# Minibinder mutations against TonB

The target is the energy transducer TonB from Maribacter sp., possibly a single domain of it.

Target sequence: LKMEYQGKISTMFKINEDGSIGNIKTKGRYKILEEEAIRIIKLLPKLQPGLINGEPKKIPFSIPIIFTLH

Starting binder: QRRRLSREERDRIGRAILESLESGAFSFPPDLQPRQAAAIRATLLYRLGEERFRRSGDREALRRAEERFRRVVERGGFPARTPEELLALVQQ

Predicted structure:
Amino acid sequence: LKMEYQGKISTMFKINEDGSIGNIKTKGRYKILEEEAIRIIKLLPKLQPGLINGEPKKIPFSIPIIFTLH
Amino acid sequence: QRRRLSREERDRIGRAILESLESGAFSFPPDLQPRQAAAIRATLLYRLGEERFRRSGDREALRRAEERFRRVVERGGFPARTPEELLALVQQ
């Protein structure tokens, strides 16, 4: 049950102009944890696109995830 | 060294990701208007709470998402009752 992983996963993705989730990038110490973060982000529903100056634009998100798994 | 995550391990990671999203700093481009940024964040968190409730019955996650959304709407004075209405208002 307990995992001895600790660390931080930097997670980035984009919401495209059509609302779809763009390329998901992660950076972290353990690939298995990065894969799980990607899986969870892929569960997000299609979102409405953001507007910048009235125009649909790709919106980058950066979400740090801090893991302490016992 | 770890081969494959168990279901319990995936659930714990999923909860940690949701908690990061709820508490975390989303990074937006600096030229995105603050009202648009707040509305996108509130909508994203609301949709994630709905998804968690739908998939696992975690009613507390949905209640928290609904409460957070209501606070954004009230603080901003938006005439919106749903995330779709909020996003439509701030995207004009």
């Amino acid at each position: 049950l307990k995992m001895e992983y600790q660390g931080k996963i930097s997670t980035m993705f984009k919401i495209n102009e059509d609302g779809s989730i763009g390329n998901i990038k992660t950076k972290g110490r353990y690939k298995i944890l990065e894969e799980e973060a990607i899986r969870i982000i892929k569960l997000l529903p299609k979102l409405q696109p953001g507007l910048i100056n009235g125009e649909p634009k790709k919106i980058p998100f950066s979400i740090p995830i801090i893991f302490t798994l016992h | 060294q770890r081969r494959r995550l168990s279901r319990e391990e995936r659930d714990r990671i999923g909860r940690a990701i949701l908690e990061s999203l709820e508490s975390g700093a989303f990074s937006f481009p600096p030229d995105l208007q603050p009202r648009q940024a707040a509305a996108i964040r509130a909508t994203l968190l609301y949709r994630l709470g709905e998804e968690r409730f739908r998939r696992s019955g975690d009613r507390e996650a949905l209640r928290r998402a609904e409460e957070r959304f209501r606070r954004v709407v009230e603080r901003g004075g938006f005439p919106a009752r749903t995330p779709e209405e909020l996003l439509a208002l701030v995207q004009q």

All structures and binding effects here are computed, not measured, and may be mistaken.

## The binder's helices and connecting loops

Round 1. The starting binder is the first template, meaning the best design so far, and it has no reliable pose from which to read contacts. Does L5N/I13F/A25H, in its first helix and flanking loops, weaken binding?

Prediction: No, binding looks unaffected. The variant also fails to settle on the target, and the template stays.

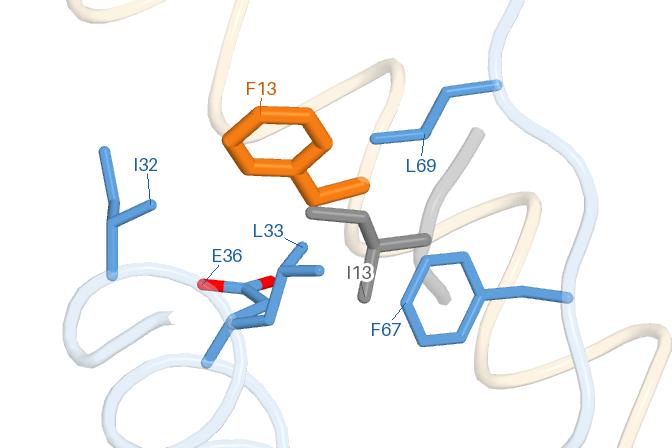
Binder mutation I13F near target L33, E36 and F67, with the old side chain gray, the new one orange and target residues blue. Here and below, any dashes link polar atoms that lie close in one sampled model; the text follows the consensus of the predictions, so the two can differ.

Round 2. Binder F28, in a loop, and Q36, in the second helix, have no dependable contacts yet. Could F28N/Q36N cost the binder some of its grip?

Prediction: No, the grip stays about as before. The pose remains uncertain, and neither asparagine is kept.

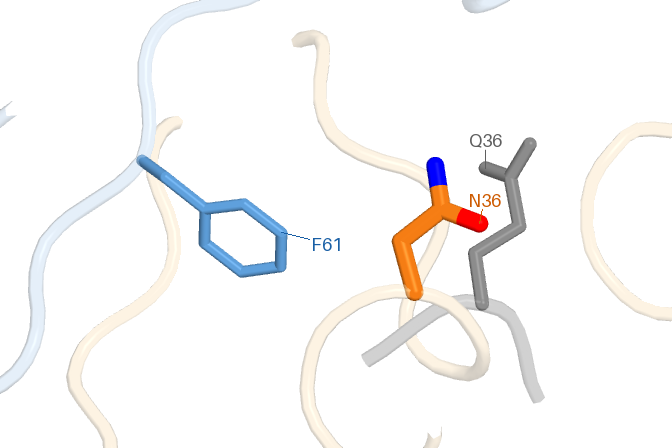
Q36N near target F61, with the old binder overlaid on the new pose.

Round 3. I'm deciding whether to order A25E/F28H/L48F, which changes two loop residues and one in the second helix, all without known partners. Does it bind better or worse than the template?

Prediction: Better; binding improves, and this becomes the template. A defined pose appears, with binder E25 against target P64, H28 against target F61, and F48 on target I40, I41 and L44. The broad ring plausibly anchors the helix on that hydrophobic patch, though the three mutations share the credit.

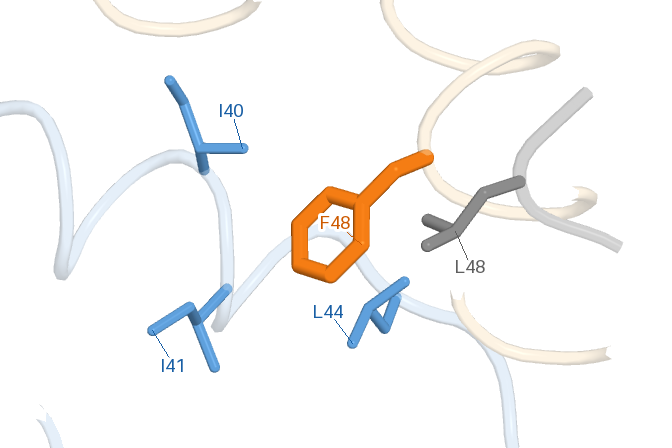
L48F beside target I40, I41 and L44.

Round 4. In the binder's first helix, I13 rests on target L33 and E36, while G14 grazes target I40. What's the likely effect of I13V/G14A?

Prediction: Likely a large gain in binding, and both mutations carry forward. V13 meets target E36, A37, I40 and F67, binder R12 reaches target L1, and A14 still only grazes I40. The smaller valine may seat the helix better, while alanine favors helical structure more than glycine does.

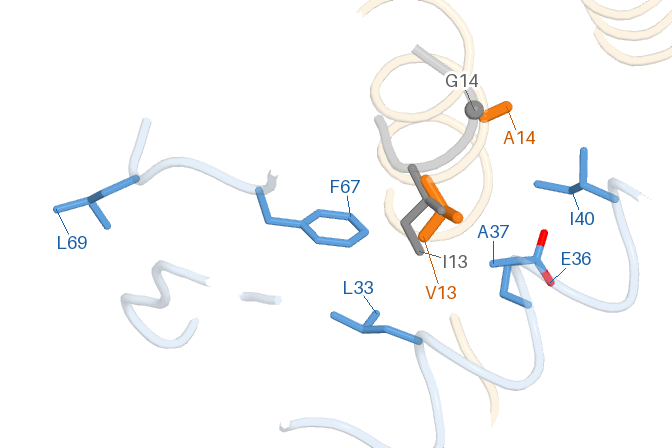
I13V/G14A among target L33, E36, A37, I40 and F67.

Round 5. Binder Q33, in a loop, and L45, in the second helix, make no lasting target contact. Would Q33D/L45V bind less well than the template?

Prediction: No, it would bind better, and it becomes the template. Neither new residue engages the target, and the binder loses contacts with target L1 and a hydrogen bond to the target's P64 backbone. The contacts do not explain this gain.

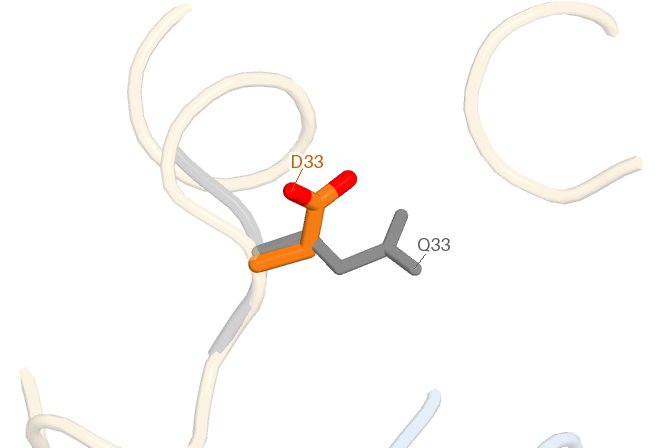
Q33D, with no target residue close enough to draw.

## The first helix and the loop along the target's strand

Round 6. Binder loop residue R4 brushes target I32, and A16 in the first helix sits against target F67. Does R4F/A16I weaken binding?

Prediction: Yes, it does, so the template stays. Both positions keep their partners, but binder V13 leaves target A37 and I40, and binder S20 loses its hydrogen bond to the target's I66 backbone. The bulkier isoleucine may wedge the helix away.

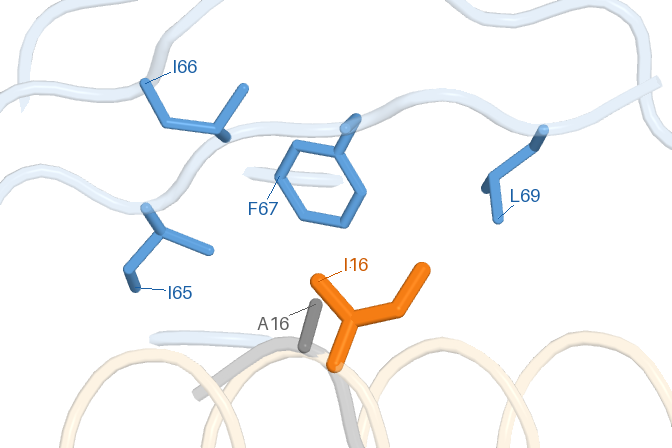
A16I beside target I65, I66, F67 and L69.

Round 7. Binder E8, in the first helix, has no steady partner, while loop residue F26 lies on target F61 and I63. Could E8P/F26H cost the binder some grip?

Prediction: Yes, the grip loosens, and the variant is dropped. H26 retains only F61, and binder E25 and L32 lose target P64 and F61 respectively, though contacts form elsewhere. Polar histidine probably suits these hydrophobic strand residues less well, and proline may disturb the helix.

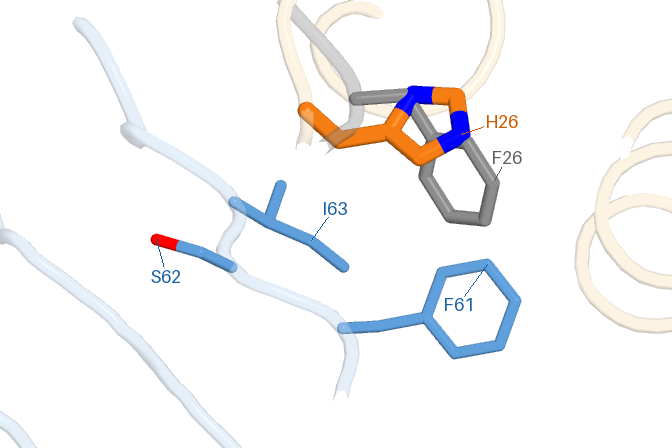
F26H beside target F61, S62 and I63.

Round 8. I'm considering E8N/R10F/L32V. Binder E8 is free of the target, R10 touches target E36 near the like-charged target R39, and loop residue L32 covers target I59 and F61. Is binding better or worse?

Prediction: Worse; binding drops sharply, and the template stands. F10 meets target I32 and E36, V32 loses F61, and binder V13 shifts from target E36, A37 and I40 to L33 and L69. A displaced helix and thinner loop packing could both contribute.

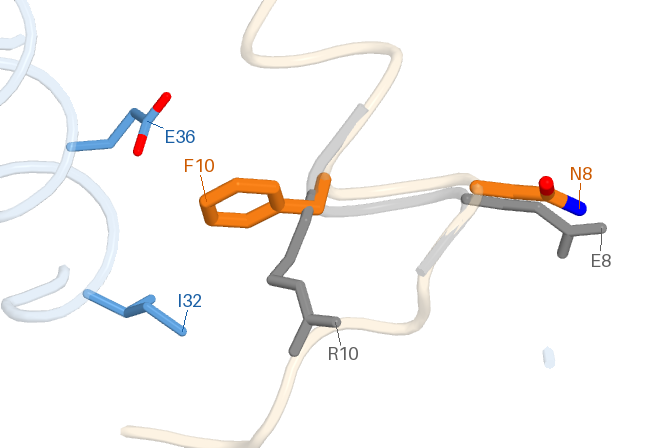
R10F and E8N with target I32 and E36, the old binder overlaid on the new pose.

Round 9. Binder A14 skims target I40, and loop residue P29 nestles against target I59 and P60. What's the likely effect of A14G/P29G?

Prediction: Likely a loss in binding, so neither is kept. G14 still skims I40, G29 trades its packing for a backbone hydrogen bond with P60, and binder V13 loses target A37. Two flexible glycines probably make the bound shape harder to hold.

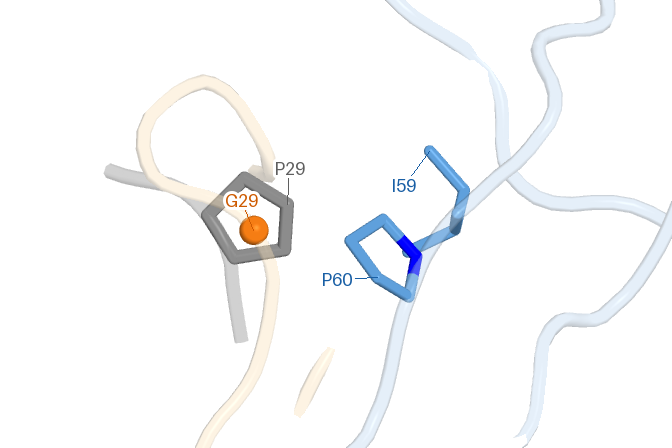
P29G beside target I59 and P60.

## The second helix and the target's helical face

Round 10. In the binder's second helix, I40 contacts target F61 and R47 contacts target P45. Would I40V/R47L bind less well than the template?

Prediction: Yes, less well, and it is set aside. V40 now meets target F13 and L47 meets target L43, while binder V13 loses target A37 and I40. These changed partners suggest that the binder shifts into a poorer fit.

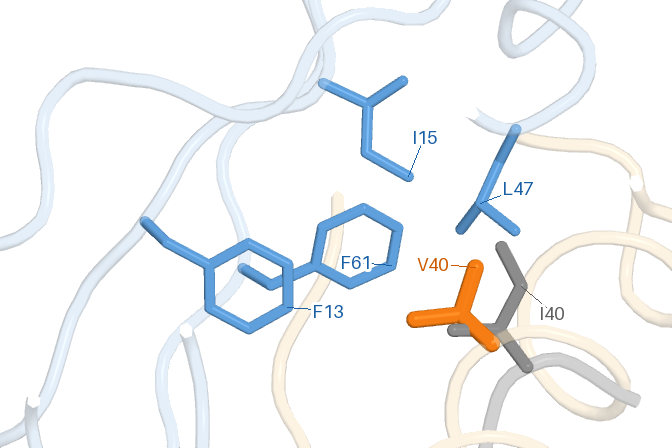
I40V among target F13, I15, L47 and F61, with the old binder overlaid on the new pose.

Round 11. Binder R10 touches target E36, and both it and binder R55 lie near positively charged target R39. Binder E84, in the fourth helix, just reaches target Q48. Does R10H/R55S/E84D weaken binding?

Prediction: No, binding looks unaffected, and the template stays. H10 packs against E36 and hydrogen-bonds to it, S55 has no steady partner, and D84 still grazes Q48. Removing the like charges brings no net benefit, suggesting that they cost little.

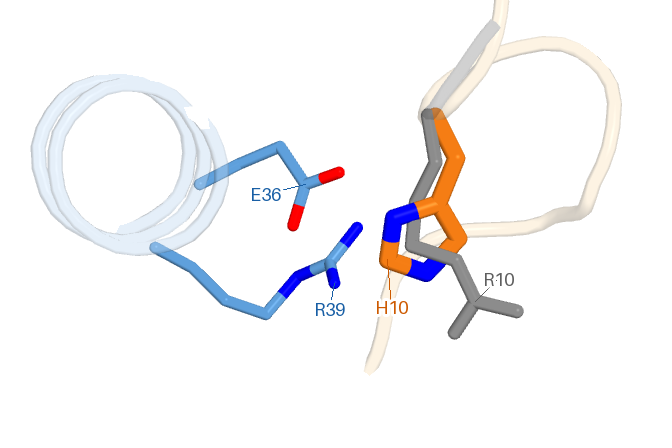
R10H beside target E36 and R39.

Round 12. Binder F48 covers target I40, I41 and L44, binder E51 leans on target L43, and binder E84 brushes target Q48. Could F48R/E51R/E84G cost the binder some grip?

Prediction: Yes, the grip loosens greatly, and the variant is discarded. No reliable pose remains. Putting a charged arginine on the hydrophobic patch is a likely cause, although the other mutations may add to it.

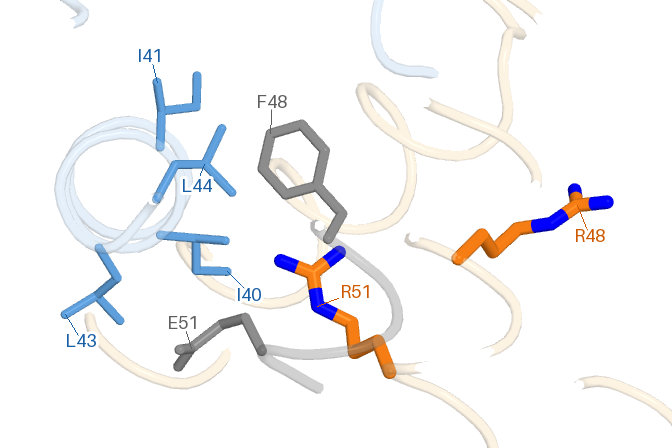
F48R and E51R near target I40, I41, L43 and L44, with the variant overlaid on the earlier design's pose.

Round 13. Suppose I order R10E/E25V. Binder R10 lies against target E36, and binder E25 against target P64. Does the variant bind better or worse?

Prediction: Worse; binding drops, and the template holds. Both contacts persist, but E10 puts a negative charge next to E36. That repulsion would fit with histidine being tolerated here, though the valine's role is untested.

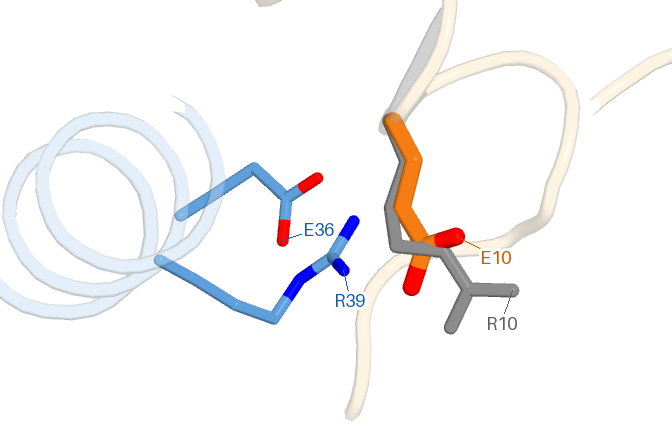
R10E beside target E36 and R39.

Round 14. In the binder's second helix, T43 lightly touches target L47, and F48 spans target I40, I41 and L44. What's the likely effect of T43V/F48L?

Prediction: Likely a large loss in binding, so neither carries forward. V43 meets target L44 and P45, but L48 keeps only target I40. Leucine seems unable to cover the patch as the ring does, and new salt bridges to target E36 and R39 do not compensate.

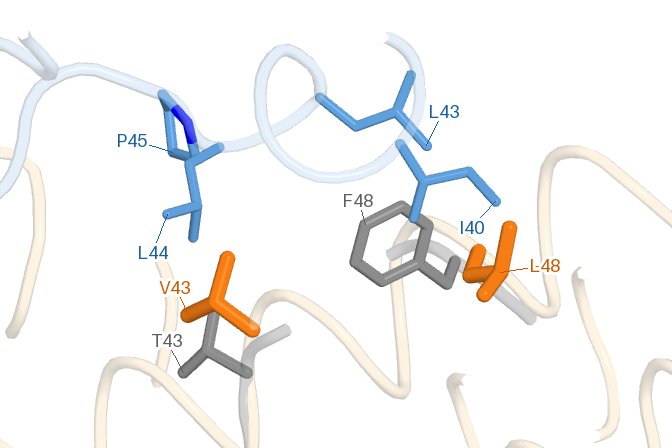
F48L and T43V near target I40, L43, L44 and P45, with the old binder overlaid on the new pose.

Round 15. Binder F48 sits on that same patch, while binder Q91, in the fourth helix, touches target L51 and hydrogen-bonds to the target's P49 backbone. Would F48I/Q91L bind less well?

Prediction: Yes, much less well, leaving the template unchanged. I48 reaches only target I40, and L91 moves to target P45 without the hydrogen bond. Hydrophobicity alone appears insufficient at position 48, though the lost bond may matter too.

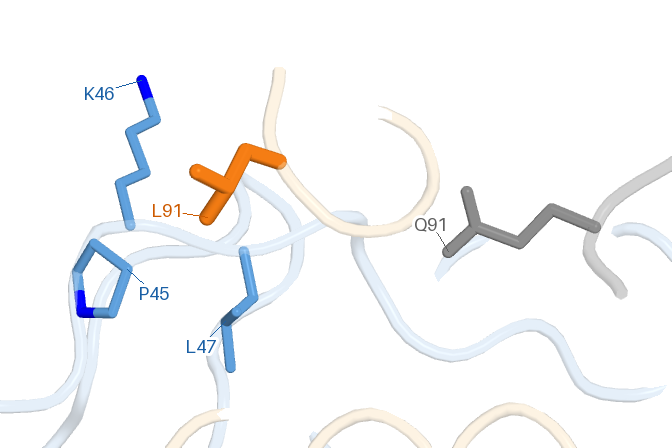
Q91L near target P45, K46 and L47, with the old binder overlaid on the new pose.

Round 16. Binder V13 contacts target E36, A37, I40 and F67, binder I40 contacts target F61, and binder F48 holds its patch. Does V13M/I40W/F48I weaken binding?

Prediction: Yes, it does, and it is not kept. M13 spreads toward target I9, L33 and I65, and W40 toward target I15, L47, P49, G50 and I59, but I48 again keeps only target I40. The larger residues may partly offset the missing phenylalanine, since this loss is milder than in round 15.

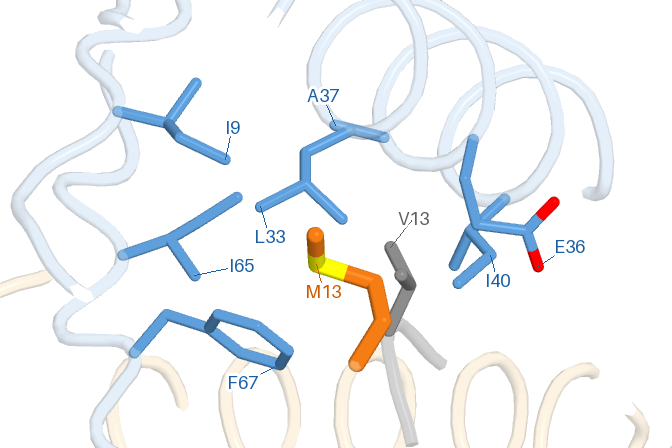
V13M among target I9, L33, E36, I65 and F67.

## The margins of the interface

Round 17. Binder F53 and S56, in the second helix, have no steady target partners. Could F53V/S56A cost the binder some grip?

Prediction: No, the grip tightens, and this becomes the template. Neither new residue engages the target, although binder R12 gains contact with target L69. The benefit may come through the binder's own fold, but the contacts leave the reason open.

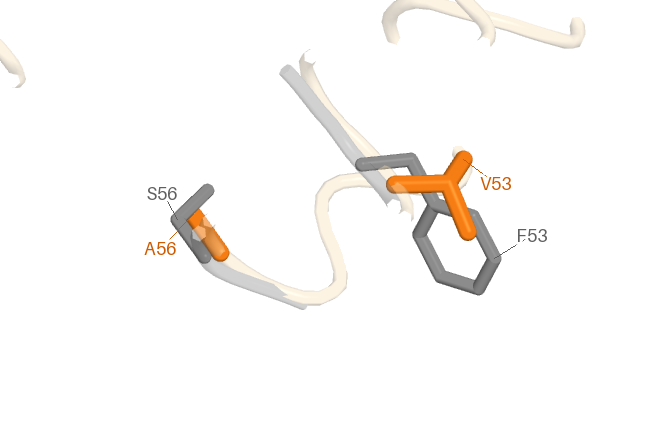
F53V/S56A, with no target residue close enough to draw.

Round 18. I'm weighing E8A/T43V/G49A. Binder E8 and G49 make no steady target contact, while T43 now rests on target L47 and hydrogen-bonds to target Q48. Is binding better or worse?

Prediction: Neither, it's about the same, so the template stays. The alanines gain no partners, and V43 loses the hydrogen bond and only grazes L47. This tolerance points to F48L as the likelier cause of the loss in round 14.

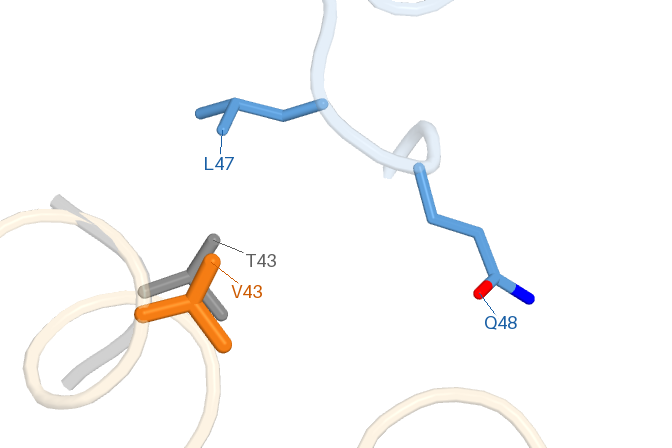
T43V beside target L47 and Q48.

Round 19. Binder E8 and E19, both in the first helix, lack lasting target contacts. What's the likely effect of E8A/E19R?

Prediction: Likely a large loss in binding, and the variant is dropped. Neither new residue engages the target, so contacts offer no explanation. Since E8A is tolerated in round 18's combination, the charge reversal at 19 is the stronger suspect.

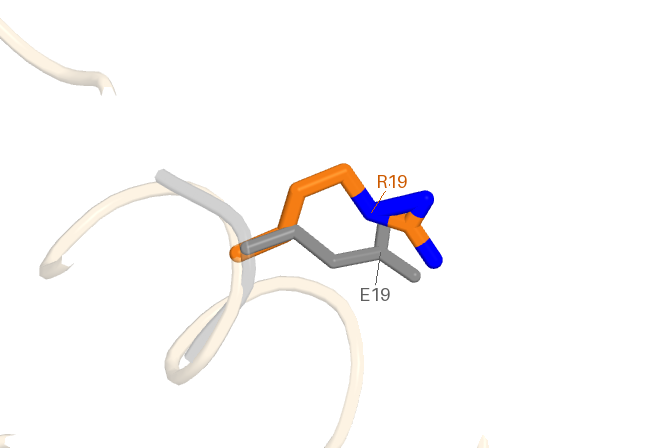
E19R, with no target residue close enough to draw.

## What TonB wants from a binder

The best design is the round 17 template, carrying I13V/G14A/A25E/F28H/Q33D/L45V/L48F/F53V/S56A. It has a confidently modelled interface and is predicted to bind far better than the start.

Final binder: QRRRLSREERDRVARAILESLESGEFSHPPDLDPRQAAAIRATLVYRFGEERVRRAGDREALRRAEERFRRVVERGGFPARTPEELLALVQQ

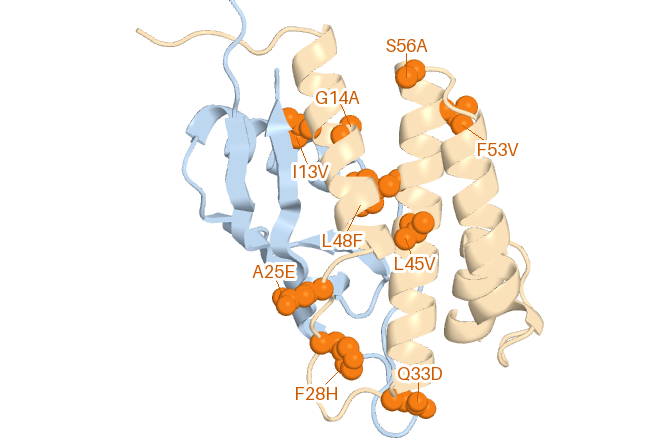
The final complex, with the target pale blue, the binder pale orange and side chains that differ from the start as orange spheres.

The predictions favor phenylalanine at binder position 48, on the target's hydrophobic patch around I40 and L44. Every variant replacing it is predicted to bind worse, although each carries other mutations too. In the binder's first helix, they favor compact residues: V13 against target E36 and I40, alanine at 14, and A16 against target F67. Beside target E36, binder position 10 appears to accept arginine or histidine.

Along the target's strand from I59 to P64, the models favor hydrophobic F26, P29 and L32 in the binder's loop, accompanied by E25 and H28. Binder S27 pairs with the backbone of target S62, and binder S20 hydrogen-bonds to that of target I66. In the second helix, binder I40 meets target F61 and R47 meets target P45, while fourth-helix residues L86, L87 and V90 gather around target Q48.

The predictions argue against charged or smaller residues at binder position 48, glutamate at 10, extra bulk at 16, added glycines at 14 and 29, and probably arginine at 19. They also favor exploring positions outside the contact surface, where two rounds bring computed gains without the mutated residues engaging the target.